Designing an antibody Fv against an M67 family peptidase

The target, an M67 family peptidase from an Anaerolineae bacterium: MRSSRGIAVLIAEEKLEAIFEHARKAYPHECLGFLVGRFSGEGEVKDVRPARNLMEGTHDRYEMDPQDYLRLEEEIAGSGLEIVGFYHSHPDGQPCPSSFDLERAWEEYFYLIVSVRGGEEVEARLWRMERGGGGFREEEMNVGQS

The starting binder, with heavy and light chains each numbered sequentially: VH: EVQLQESGPSLVKPSQTLSLTCSVTGDSITNHPWSWIRKFPGNKLEYMGYISFPGKTAYHPSLKSRISITRDTSKNQHYLQLSSVTTEDTATYYCANLYNGYWGEGTLVTVSA VL: DIVLTQSPATLSVTPGDSVSLSCRASQSVYELLHWYQQKSHESPRLLIKYASTLESGIPSRFSGSGSGTDFTLSINSVETEDFGMYFCQQRINQRWTFGGGTKLEIK

A model of the two together, with the target as the first chain:
Amino acid sequence: MRSSRGIAVLIAEEKLEAIFEHARKAYPHECLGFLVGRFSGEGEVKDVRPARNLMEGTHDRYEMDPQDYLRLEEEIAGSGLEIVGFYHSHPDGQPCPSSFDLERAWEEYFYLIVSVRGGEEVEARLWRMERGGGGFREEEMNVGQS
Amino acid sequence: EVQLQESGPSLVKPSQTLSLTCSVTGDSITNHPWSWIRKFPGNKLEYMGYISFPGKTAYHPSLKSRISITRDTSKNQHYLQLSSVTTEDTATYYCANLYNGYWGEGTLVTVSA
Amino acid sequence: DIVLTQSPATLSVTPGDSVSLSCRASQSVYELLHWYQQKSHESPRLLIKYASTLESGIPSRFSGSGSGTDFTLSINSVETEDFGMYFCQQRINQRWTFGGGTKLEIK
């Protein structure tokens, strides 16, 4: 337990690399996906699930299909895992929340944002929407082998 | 066409719990987040909170200790409960989906002894 | 909370006049500022989303501008059906707030 440090979310290197590959393949478009794991303790991402980005254009239809979320939630029910957050990419952008991200974010979920520069260079930062409307706080990732 | 209709008592006594129902037709409530908004005498609007499509809630901080938003997906309804009401809670209450601009007709709730 | 301050509280105008309504946020809301109209005995109606995007079915005499903390709703050549209340709303973090409103009334 890291009692003197902020929350560090555990994610296996191969899961993070899968997210990076998804972001590269989707370039120059944004990619989307789910983070599956556990909130308890330090937080842990156990699996990642790509999702189709259904939106382009209007602000009132941006993001994943809600039924894809509900199907995944049902699939993992009883497993001890839950949807703990989301990832998406910013082609040629920063790995930081945009104004659109600020509008749509839900409290307590993790948001892993991947910058994809020129379709090749990737950088990810992990964020969490603070309780009480305080905005996004950057979270430390602990990238490991297990 | 998506339509929303609020229902519940029009008069509530102080210290009681205000309970309202929003009935939705034209779409499944699991396809959208749903909000409650109230309009006070004097035309001020207050956003109260929401329930998201997976059932997660978030509430305005000033109401957090008193508010509960729930749903029943089989009835395609969501609900507002506001406990320990006072006369300052007298307002017209709306359910809404603010992203798509769907609003109910509103229901006036008066809190009076 | 993000406070939205609308001014003026009341605008008295003659049909045909052009007007501007102000909304100021206590901190940046980027372009996440929306405008609603509410006429007597009606539910609020979305007019402008994301500061400047006109909602489908809203007359082109309505327009919006601004970003960050300062926003304006403009109505070119006010018509008699335009009288009523106008509210701004910010949409940061699903913890939305409304401004205090501007009443547009006939002179």

All structures and binding effects here are computed estimates, and only experiments could confirm them.

1. Carrying light p.Thr53Phe, the binder probably binds no differently from the parent sequence, meaning the best design so far. Neither threonine nor phenylalanine at this CDR-L2 position keeps steady contact with the target. A larger hydrophobic surface presumably offers little without a partner to bury it against. The swap is dropped.

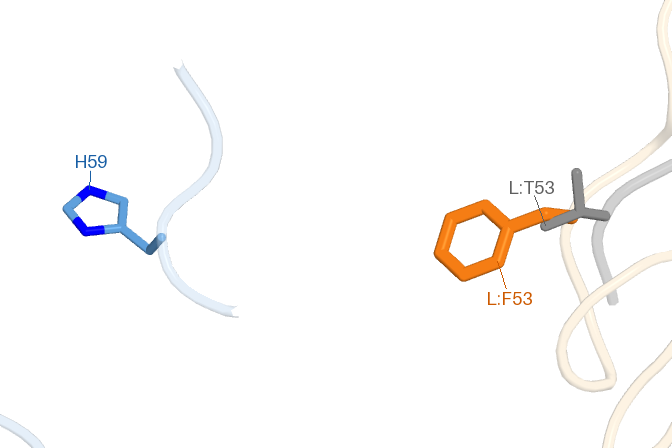
Light p.Thr53Phe is shown with target His59, with the old side chain in gray, the new one in orange and the target in blue. Throughout, dashed lines are the polar contacts of just the one model drawn; a bond that most other predictions lack is treated as absent in the text.

2. Here's my read on heavy p.Asn100Ile + light p.Glu31Asp: probably no real difference in affinity. Heavy position 100, in CDR-H3, has no steady target contact either way. In CDR-L1, the shorter aspartate preserves glutamate's hydrogen bond to target Ser99. Elsewhere, light Asn93 gains a hydrogen bond to the backbone of target Gly133, while light Gln94 loses one to the backbone of target Arg104. Neither swap is kept.

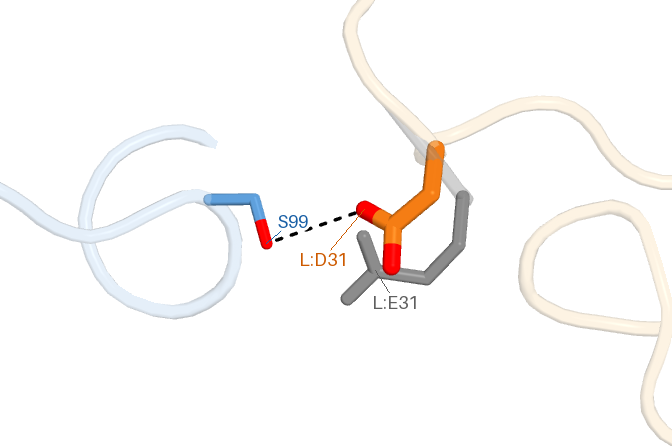
Light p.Glu31Asp is shown with target Ser99.

3. The heavy p.Phe53Leu variant is assessed next, and its predicted binding is weaker than that of the parent sequence. In CDR-H2, phenylalanine rests against target Pro66, Tyr69 and Trp106, whereas leucine reaches only the proline and tryptophan. Heavy Thr30 also loses its hydrogen bond to target Gln67, although light Tyr50 picks up contact with target Phe100. The likely lesson is that a broad aromatic face spans this patch better than a smaller, branched side chain. Phenylalanine stays.

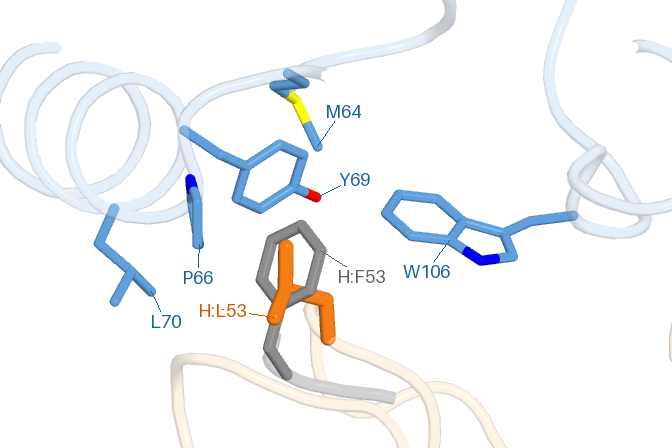
Heavy p.Phe53Leu is shown with target Met64, Pro66, Tyr69, Leu70 and Trp106.

4. Consider heavy p.Ala58Ser + light p.Tyr50His, which is predicted to improve binding. In CDR-H2, alanine has no steady target contact, while serine brings a hydroxyl to the edge of target Glu107. In CDR-L2, histidine both hydrogen-bonds to and lies against target Glu103, as tyrosine does. Light Asn93 also gains a hydrogen bond to the backbone of target Gly133. Both new side chains can donate hydrogen bonds to carboxylates, but these modest contact changes do not reveal which swap matters. Both enter the parent sequence.

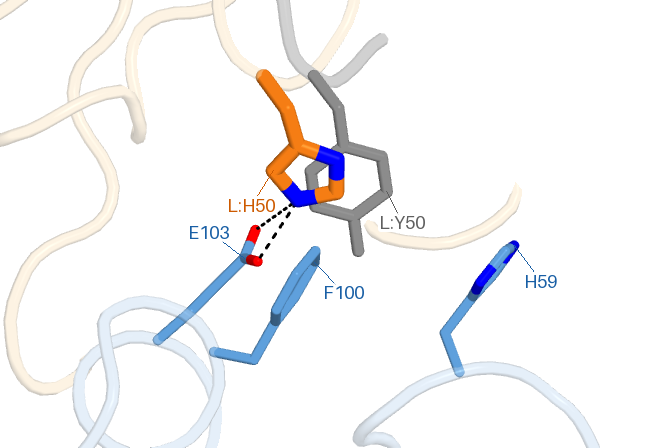
Light p.Tyr50His is shown with target His59, Phe100 and Glu103.

5. With heavy p.Thr30Glu + light p.Glu31Gln, the binder is probably weaker than the parent sequence. In CDR-H1, glutamate retains threonine's contact with target Leu70 but not its hydrogen bond to target Gln67. Light Gln31 still hydrogen-bonds to target Ser99, though without a negative charge. Placing a charge beside the leucine could be costly, as could neutralizing the serine's partner, and the pair cannot separate these explanations. Both swaps are discarded.

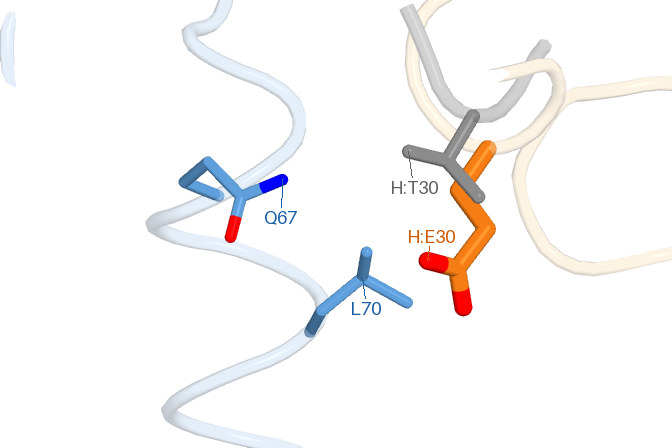
Heavy p.Thr30Glu is shown with target Gln67 and Leu70.

6. My read on light p.Leu32Ala + light p.Asn93Gly is a probable loss in affinity. In CDR-L1, leucine covers target Ser99, Leu102 and Glu103, while alanine touches only the glutamate. In CDR-L3, glycine preserves the backbone-to-backbone hydrogen bond with target Leu102, which needs no side chain. It gives up asparagine's packing against target Met129 and Gly133, along with the hydrogen bond to that glycine's backbone. Light Glu31 also lets go of target Ser99. Trimming both side chains probably leaves the interface underfilled, though the share of each is unknown. The parent sequence stands.

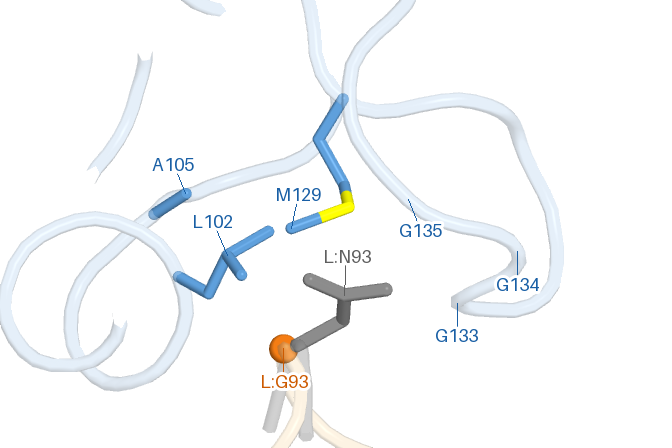
Light p.Asn93Gly is shown with target Leu102, Ala105, Met129 and Gly133 to Gly135.

7. For light p.Gln94Asn, computed binding is on par with that of the parent sequence. This CDR-L3 glutamine leans on target Trp106, whereas the shorter asparagine hydrogen-bonds to the backbone of target Ala105. Heavy Leu98 and Tyr99 now meet the tryptophan, but light Ile92 loses contact with target Leu102, and light Asn93 loses its bond to target Gly133. The gains and losses appear to cancel, and the swap is not adopted.

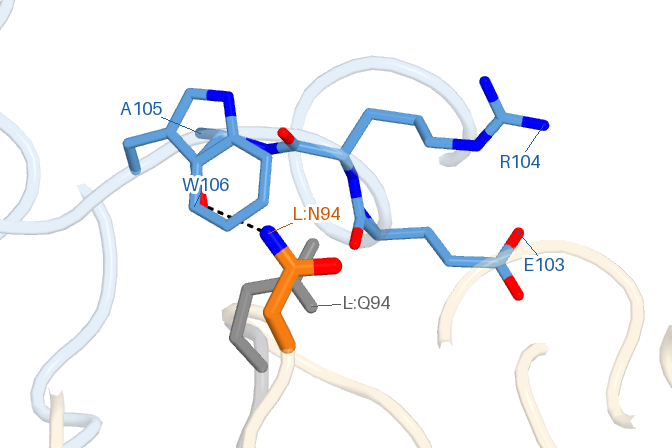
Light p.Gln94Asn is shown with target Glu103, Arg104, Ala105 and Trp106.

8. Take heavy p.Pro33Asp, which is expected to improve binding. This CDR-H1 proline sits against target Trp106, and aspartate keeps that contact while adding a hydrogen bond. Tryptophan's indole NH is a donor that a carboxylate can satisfy and proline's ring cannot, which plausibly explains the gain. The light chain adjusts too: Arg95 trades its salt bridge with target Glu107 for a hydrogen bond to the backbone of target Gly132. Light Asn93 touches target Gly135 but loses its bond to target Gly133, and light Gln94 stops packing against the tryptophan. Aspartate is carried forward.

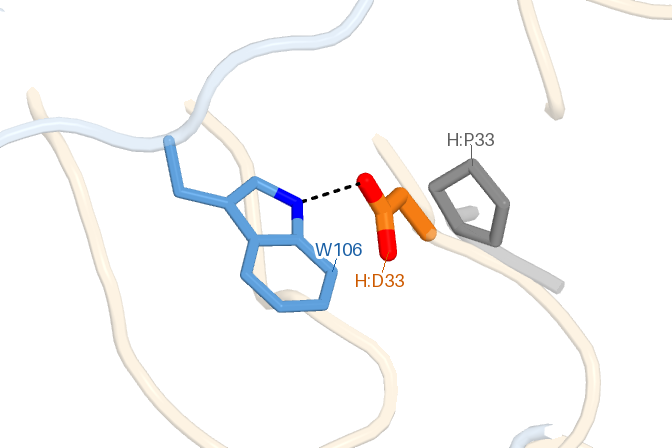
Heavy p.Pro33Asp is shown with target Trp106.

9. Carrying heavy p.Asp33Glu + heavy p.Ser58Gly, the binder is probably weaker than the parent sequence. Glutamate has aspartate's charge, yet it only grazes target Trp106 and loses the hydrogen bond, suggesting that its extra methylene misplaces the carboxylate. Heavy Ser58 hydrogen-bonds to target Glu107 in the current parent sequence, and glycine abandons that contact. Light Arg95 returns from target Gly132 to its salt bridge with target Glu107, evidently without making up the difference. Either swap could be responsible, and neither is kept.

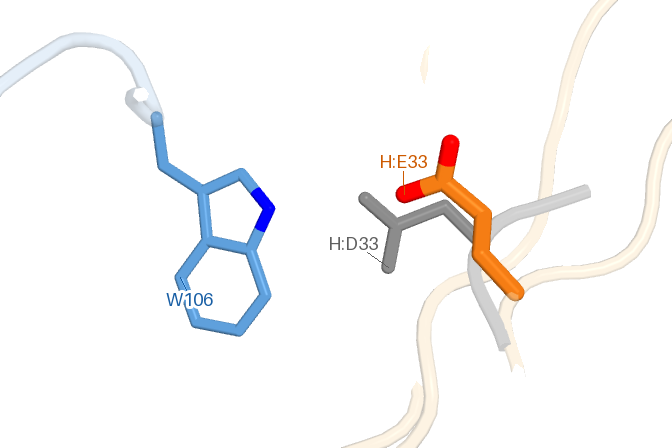
Heavy p.Asp33Glu is shown with target Trp106.

10. Here's my read on heavy p.Pro54Phe + light p.Gln94Asn: probably a gain in affinity. In CDR-H2, proline contacts target Tyr69 and Trp106, and the larger phenylalanine extends to target Tyr109 as well. Light Gln94 by now hydrogen-bonds to the backbone of target Ala105; asparagine keeps that bond and also packs against target Glu107. Light Ile92 slips away from target Leu102. Since the asparagine alone makes little difference in variant 7, the added aromatic packing is a tempting explanation, but the parent sequence has changed and phenylalanine is not tested alone. Both swaps are carried forward.

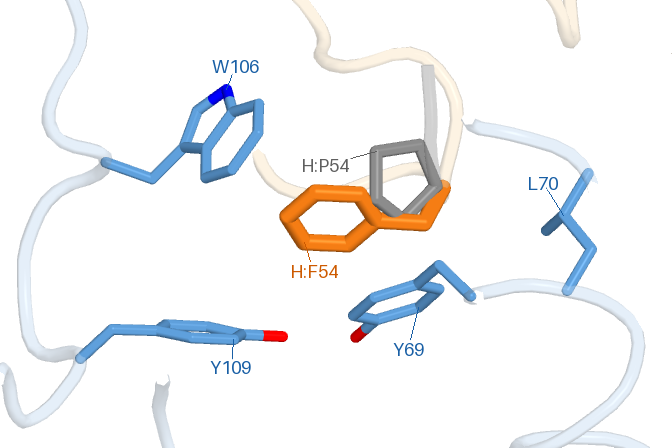
Heavy p.Pro54Phe is shown with target Tyr69, Leu70, Trp106 and Tyr109.

11. Now we assess heavy p.Phe54Pro + heavy p.Ser58Ala, whose modelled binding is weaker than that of the parent sequence. Both swaps restore starting residues. Proline still meets target Tyr69 and Trp106 but falls short of target Tyr109, and alanine lacks the hydroxyl that bonds to target Glu107. This supports the value of the two parent residues together without dividing the credit, and both stay.

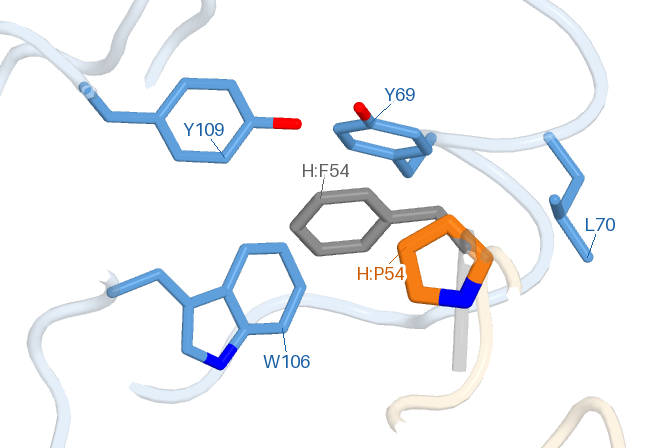
Heavy p.Phe54Pro is shown with target Tyr69, Leu70, Trp106 and Tyr109.

12. Consider light p.Glu31Asp on its own, which is predicted to leave binding about the same. Either carboxylate accepts a hydrogen bond from target Ser99, as in variant 2, so this site seems to tolerate a change in side-chain length. Glutamate remains.

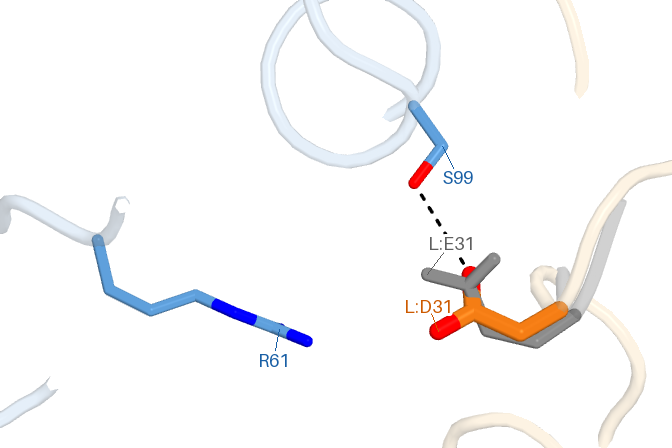
Light p.Glu31Asp is shown with target Arg61 and Ser99.

13. With light p.Glu31Asp + light p.Ile92Leu, the binder is probably no different in strength from the parent sequence. Aspartate again preserves the bond to target Ser99. In CDR-L3, isoleucine only brushes target Leu102, while leucine, branching farther from the backbone, settles against it. That extra contact brings no clear predicted benefit, and neither swap is retained.

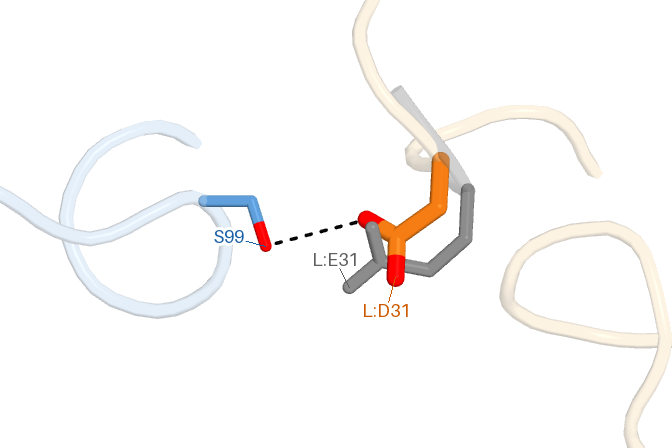
Light p.Glu31Asp is shown with target Ser99.

14. My read on heavy p.Thr30Ile is probably no real change in affinity. Isoleucine keeps the contact with target Leu70 but has no hydroxyl for target Gln67, and heavy Asn31 loses its hydrogen bond to that glutamine too. These bonds may contribute little, or greater hydrophobicity may offset their loss. Losing threonine's bond therefore seems insufficient by itself to explain variant 5. Threonine stays.

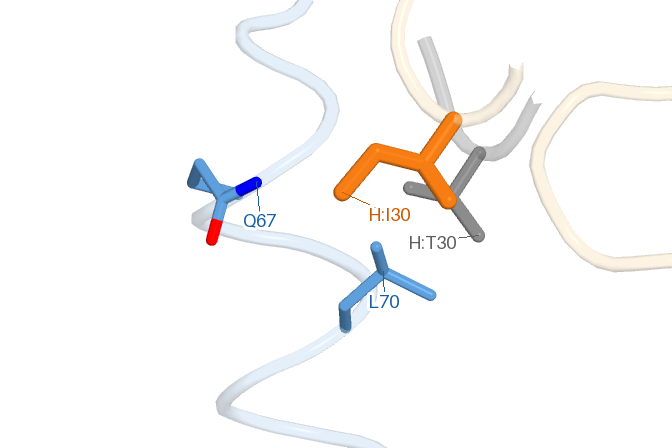
Heavy p.Thr30Ile is shown with target Gln67 and Leu70.

The best design overall is variant 10, which carries heavy p.Pro33Asp + p.Pro54Phe + p.Ala58Ser and light p.Tyr50His + p.Gln94Asn. It is predicted to bind far better than the starting design, with a confidently modelled interface.

Its sequence: VH: EVQLQESGPSLVKPSQTLSLTCSVTGDSITNHDWSWIRKFPGNKLEYMGYISFFGKTSYHPSLKSRISITRDTSKNQHYLQLSSVTTEDTATYYCANLYNGYWGEGTLVTVSA VL: DIVLTQSPATLSVTPGDSVSLSCRASQSVYELLHWYQQKSHESPRLLIKHASTLESGIPSRFSGSGSGTDFTLSINSVETEDFGMYFCQQRINNRWTFGGGTKLEIK

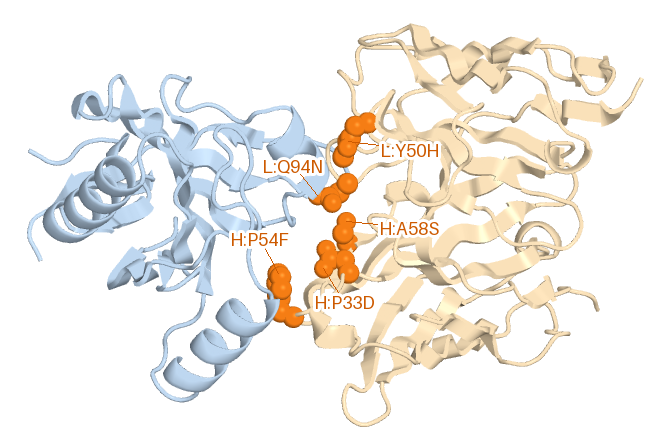
The whole final complex is shown with the target in pale blue, the binder in pale orange and the side chains that differ from the start as orange spheres.

The predictions favor aromatic side chains at heavy 53 and 54, covering target Pro66, Tyr69, Leu70, Trp106 and Tyr109. They favor a short carboxylate at heavy 33 to hydrogen-bond with target Trp106 and, with less direct evidence, a hydroxyl at heavy 58 for target Glu107. Target Glu103 is modelled among complementary partners, forming a salt bridge with light Arg91 and hydrogen bonds with light His34 and His50. Light 31 can offer either acidic residue to target Ser99, while light Asn93, Asn94 and Arg95 bond to the target backbone at Leu102, Ala105 and Gly132, respectively.

The predictions discourage replacing heavy Phe53 with leucine. From paired swaps, they also caution against trimming light 32 and 93, lengthening heavy 33 while removing the hydroxyl at heavy 58, or making heavy 30 acidic while neutralizing light 31. Added hydrophobic bulk at positions without steady target contact, such as light 53 and heavy 100, shows no predicted benefit.